# Substitutions in a minibinder against a Frankiaceae STAS protein

The surface this binder covers is mostly helical, with a cluster of arginines and a histidine, a hydrophobic patch rich in leucine and alanine, and a loop at its edge. It belongs to the sulfate transporter/antisigma-factor antagonist STAS from Frankiaceae. All structures and effects on binding described here were computed, not measured.

Target sequence: MQVQAGQLRMSVTQSEREVIIILDGELDTRGRLRFRQQIHELLGRGGTDVVVDVGGLSAIDIAGMAALLRADLLLRGVHSTVRIRGASPAFMALLRSTGLTGRLHVEPGSRRPATGTPRATATSSAR

Starting binder, 74 residues: MPSVSFSSLLKLMWRIIELFPDDPEVYEEAKAKYKKAKGGDFKSEKERYEFIEDQLDEILEAILSAWAKRAAKQ

A model of the two together, with the target as the first chain:
């Protein structure tokens, strides 16, 4: 198995209007560097709106929150937006304690496709 | 090859200073880092970019840590 326990893993999906970065594992000091590199790659492609799905994070600390704020500020500089998707209660608690409520755009709750059929659940990683 | 320009990184560093001016010590540290990033001696452009990237992370962590301490008291 190539993945170390707790190490940040990222999946990137591109659509016409936005890029979705799906995070799994830990977004901490170690994971921050990988996330930073991904954001720089997206900036190199030109301004595209970004969704960061944090539903698969097992841990996040102040370094991880700083990385999300940094991404938001960088992308605003090229007229792109960042939305946080899949925030857990623990994520929201850290967001509030670090003063980021209202500074980062957090989508309400998890979403499921309106169709709800097994074939239509292309976002199965979002359970 | 950097995908983010030197100018963009400097603008971000200054923007962070403007957004979070509440703590004089954090504010002065951030300004010193900005001055070094802008006019300091570096062996290469890559080293300057790495310095800015690392300092941005440190400044943001310091700001969020300060906010977390205030929120815990409030």

The binder's third helix made most of the starting contacts. Its acidic residues E53, D54, D57 and E61 faced the target's R32, R36 and R70, its L60 and L64 lay on the hydrophobic patch, and its W67 reached the edge loop. From the first helix, L12 and I16 met target L73, while binder S3 and V4 sat by target H40. Each design carried one substitution in the binder and was compared with the running best.

## The edge loop and the hydrophobic patch

Against the starting binder, the W67→R variant won on predicted affinity. Near the end of the third helix, tryptophan had rested against target T98, G99 and R103. Arginine kept the T98 contact and hydrogen-bonded to the backbone of T98 and G99, while binder I16 eased away from target L73. Loop carbonyls suit an arginine, although shedding the bulky ring may have been what mattered. This design became the running best.

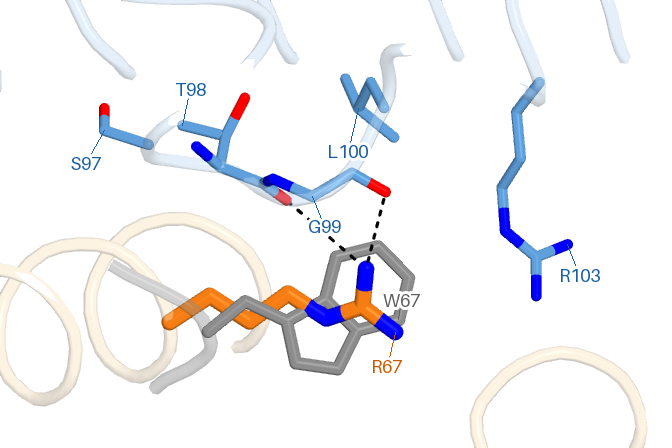
W67→R beside target S97, T98, G99, L100 and R103, with the old side chain gray, the new one orange and target residues blue. Throughout, dashed lines are the polar contacts of just the one model drawn; some don't hold up in repeat predictions, and the text doesn't count them.

Introduced into this binder, L60→F was a predicted setback for binding. Leucine, midway along the third helix, had nestled against target L69 and R70. Phenylalanine kept both and added A66 and L73. Touching more of the target did not help, perhaps because a rigid ring fitted the space less comfortably.

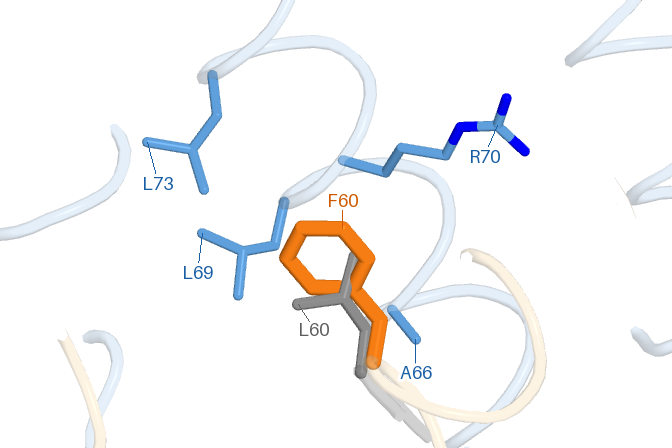
L60→F with target A66, L69, R70 and L73.

With L56→K, predicted binding went down. Leucine had only grazed target R70, and lysine lay more firmly against it but brought a like charge close. Binder R15 and L19 gained contacts, while V4 lost target H40 and L43, and F20 lost target L69. Charge repulsion and the longer side chain may both have unsettled the fit.

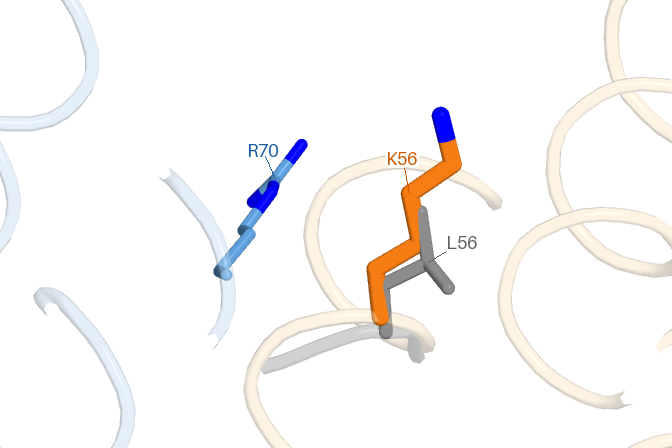
L56→K with target R70.

The L19→F variant lost to the running best on predicted affinity. In the first helix, phenylalanine turned leucine's glancing contacts with target L73 and R103 into firm ones. Such packing usually looks attractive, and the contacts did not explain the loss.

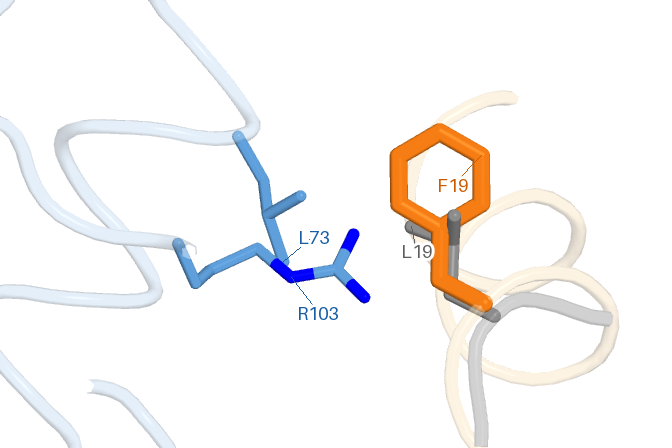
L19→F with target L73 and R103.

## Along the third helix

E53→R was a large setback for modelled binding. Glutamate had formed salt bridges with target R36 and R70 and a hydrogen bond with H40, and its backbone had also bonded to R70. Arginine lay against R36 and H40 with none of these bonds, its positive charge close to that of R36. Binder Y49 gained a hydrogen bond to H40, but replacing attraction with repulsion probably outweighed it.

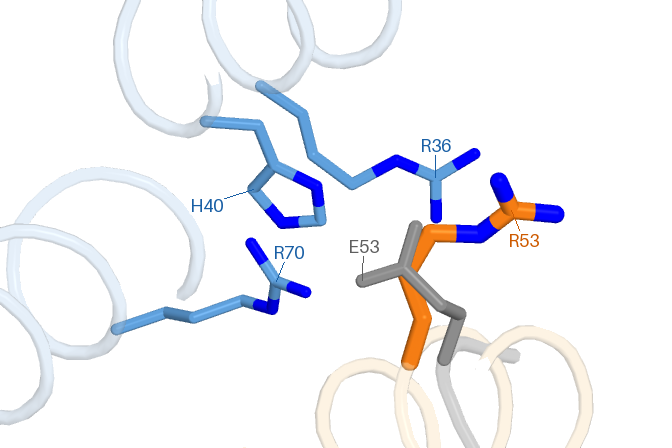
E53→R with target R36, H40 and R70.

For L64→M, the predicted direction of binding was downward. Leucine had sat among target M65, A66, T98 and L100. Methionine traded M65 for L69, and binder V4 slipped off target H40. Both side chains are hydrophobic, so the difference may lie in shape, or in the cost of holding a flexible methionine still.

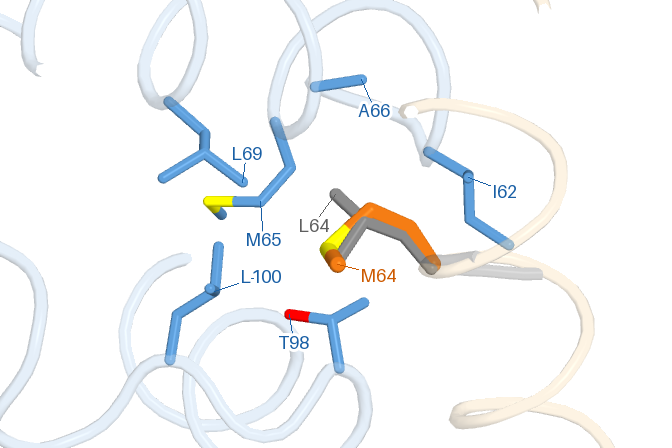
L64→M with target I62, M65, A66, L69, T98 and L100.

Against the running best, the E61→W variant roughly tied on predicted affinity. Glutamate had made a salt bridge with target R32 and touched A63. Tryptophan gave up the bridge and lay against I62 and A63, so hydrophobic contact may have offset the lost charge pair. The running best kept E61.

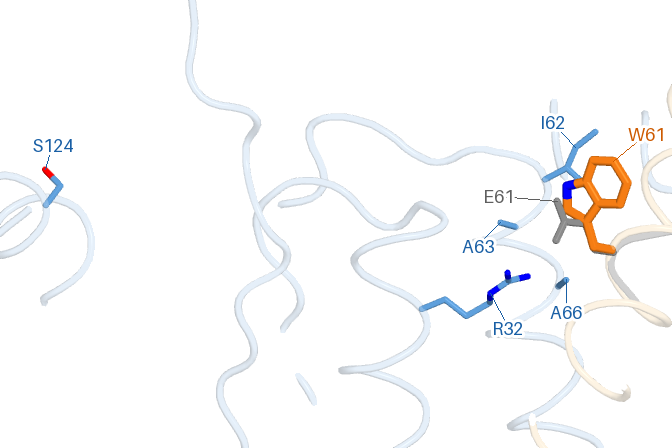
E61→W with target R32, I62, A63, A66 and S124.

Introduced into the running best, D57→E set predicted binding back. Aspartate had touched target R32 and formed salt bridges with R36 and R70. Glutamate, with the same charge but one more methylene, held only R36, and binder E61 lost its bridge to R32. The position of the carboxylate appeared to matter as well as its presence.

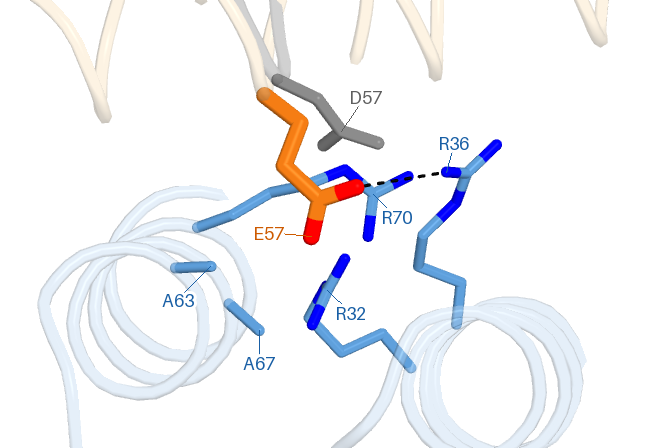
D57→E with target R32, R36, A63, A67 and R70.

D57→N also moved computed binding downward. Asparagine is about the size of aspartate but neutral, and it made only a hydrogen bond to target R70. Binder E53 lost its bonds to R70, and E61 its bridge to R32. Together with the glutamate design, this suggested that the site needed both a short side chain and a negative charge.

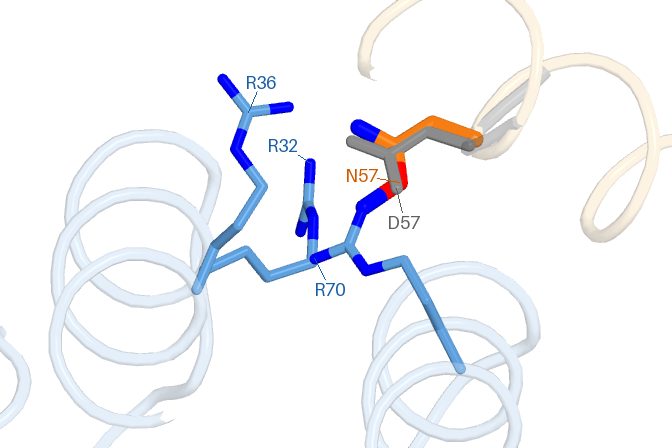
D57→N with target R32, R36 and R70.

The E53→P variant fell behind the running best on predicted affinity. Proline still touched target R36 and H40, but glutamate's salt bridges and hydrogen bonds were gone. Proline can also strain a helix. The loss was smaller than with arginine, as might be expected when attraction is removed without adding repulsion.

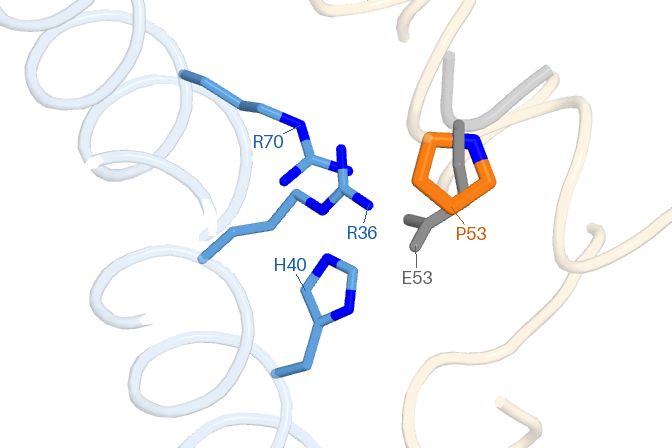
E53→P with target R36, H40 and R70.

L60→I was a change for the worse in modelled binding. Isoleucine kept leucine's contact with target R70 but exchanged L69 for A66. It has the same volume as leucine and branches closer to the backbone, which pointed to shape as the likely cause.

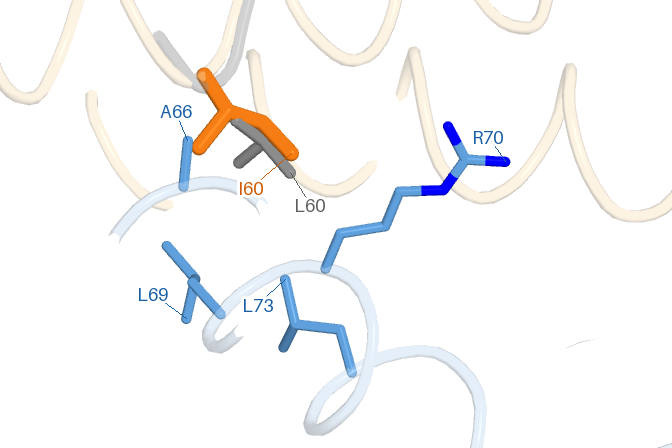
L60→I with target A66, L69, R70 and L73.

With R67→I, predicted binding showed no clear direction. Isoleucine stayed against target T98 but could not make arginine's hydrogen bonds to the backbone of T98 and G99. Those bonds therefore seemed dispensable, and the earlier gain may have owed more to removing tryptophan. R67 stayed in the running best.

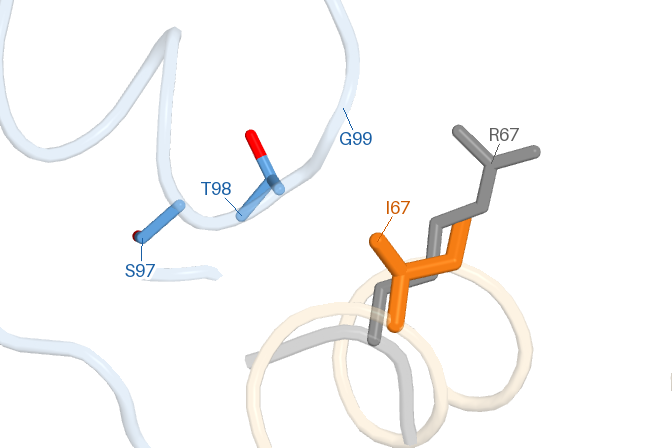
R67→I with target S97, T98 and G99.

Against the running best, the D57→R variant lost on computed affinity. Where aspartate had bridged target R36 and R70, arginine found no lasting partner. The salt bridges from binder D54 to R36 and from binder E61 to R32 also vanished. A positive charge facing the arginine cluster probably disturbed the neighbouring pairs as well as its own.

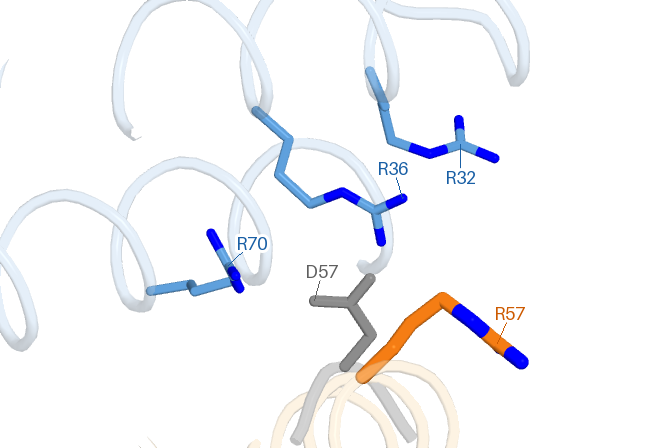
D57→R with target R32, R36 and R70.

L56→Y proved a large setback for predicted binding. Tyrosine pressed against target R70, which leucine had only brushed, and the backbone of binder E53 lost its hydrogen bond to that arginine. Tyrosine and lysine both reach further than leucine, so crowding R70 could account for both losses.

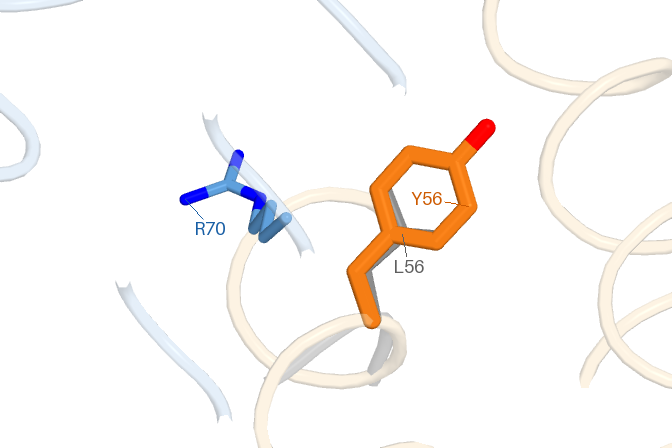
L56→Y with target R70.

## The first helix and the faces of the third

With I16→V, predicted binding went up. Both side chains made only faint contact with target L73, and the one new contact lay elsewhere, between binder L56 and target R70. Trimming a methyl group may have let the helices settle differently. However, that same contact had appeared in designs that fared worse, so it did not explain the gain by itself. V16 joined R67 in the running best.

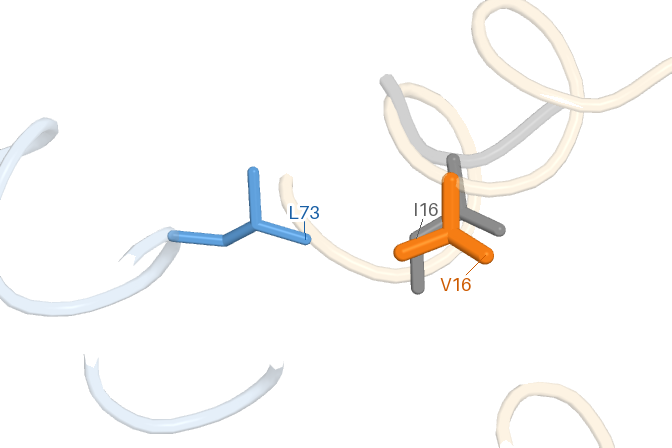
I16→V with target L73.

Against this new running best, the L60→V variant lost on predicted affinity. The smaller valine touched target A66 and L69 but no longer reached R70, while binder R67 gained contact with target G99. Larger, equal-sized and smaller replacements had now all done worse, suggesting a close match to leucine's shape.

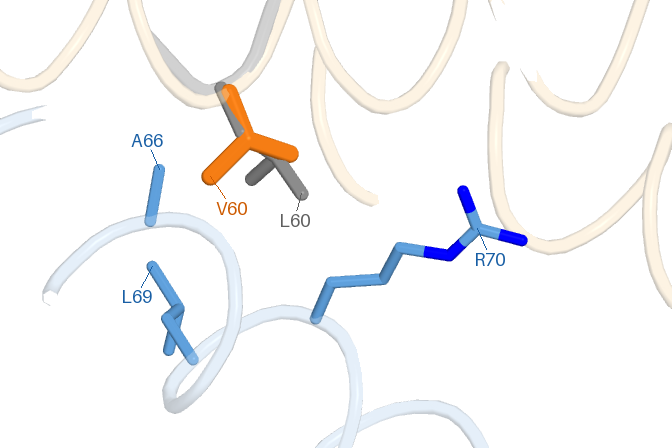
L60→V with target A66, L69 and R70.

Introduced into the same binder, Y49→F was a setback for modelled binding. Tyrosine, early in the third helix, had lightly touched target H40, whereas phenylalanine made no persistent contact with the target. The missing hydroxyl may have supplied a fleeting polar interaction, though so faint a contact was thin evidence.

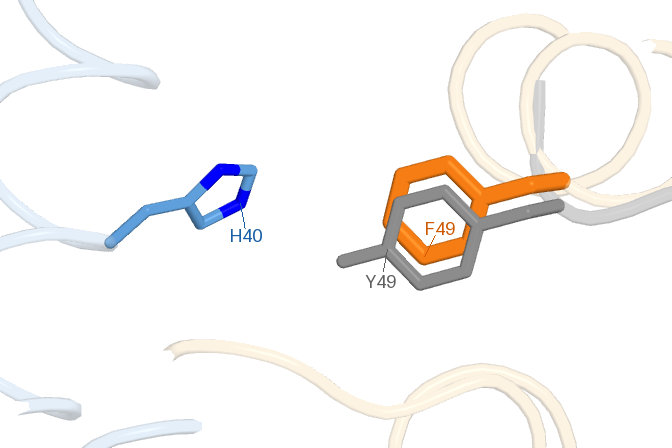
Y49→F with target H40.

## The whole interface

The best design overall carried W67→R and I16→V. Its predicted binding was far better than that of the starting binder, and its interface was modelled with confidence. Beyond R67, binder A68 made a backbone-to-backbone hydrogen bond with target S97, and binder A71 rested against that same serine.

Final binder: MPSVSFSSLLKLMWRVIELFPDDPEVYEEAKAKYKKAKGGDFKSEKERYEFIEDQLDEILEAILSARAKRAAKQ

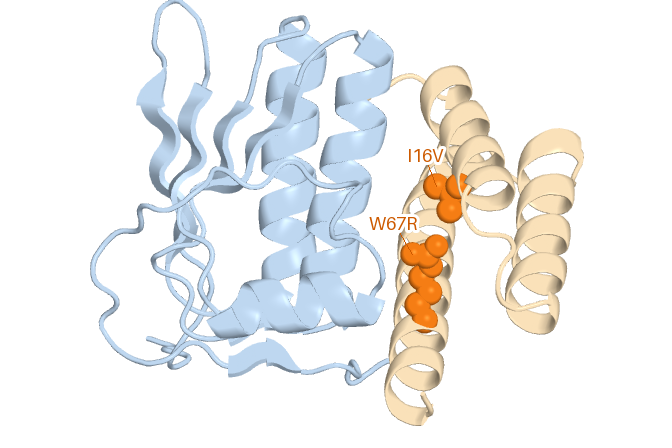
The final complex, with the target pale blue, the binder pale orange and the side chains that differ from the start as orange spheres.

For this target, the predictions favor acidic side chains facing R32, R36 and R70, above all glutamate at binder position 53 and the shorter aspartate at 57. Binder D54 also paired with the cluster but was never varied, and position 61 accepted tryptophan in place of its charge. On the hydrophobic patch, the predictions favor leucine at binder positions 60 and 64, with L12 and F20, both untested, adding further contact.

Around the margins, the preferred binder residues were valine at 16, leucine at 19 and 56, and tyrosine at 49. At the edge loop, position 67 took arginine or isoleucine about equally well. The changes to avoid are positive charge at binder positions 53, 56 and 57, proline at 53, and aromatic rings at 19, 56, 60 and 67. Extra contact alone was a poor guide to predicted binding, which seemed to depend more on well-placed charges and side chains of the right shape.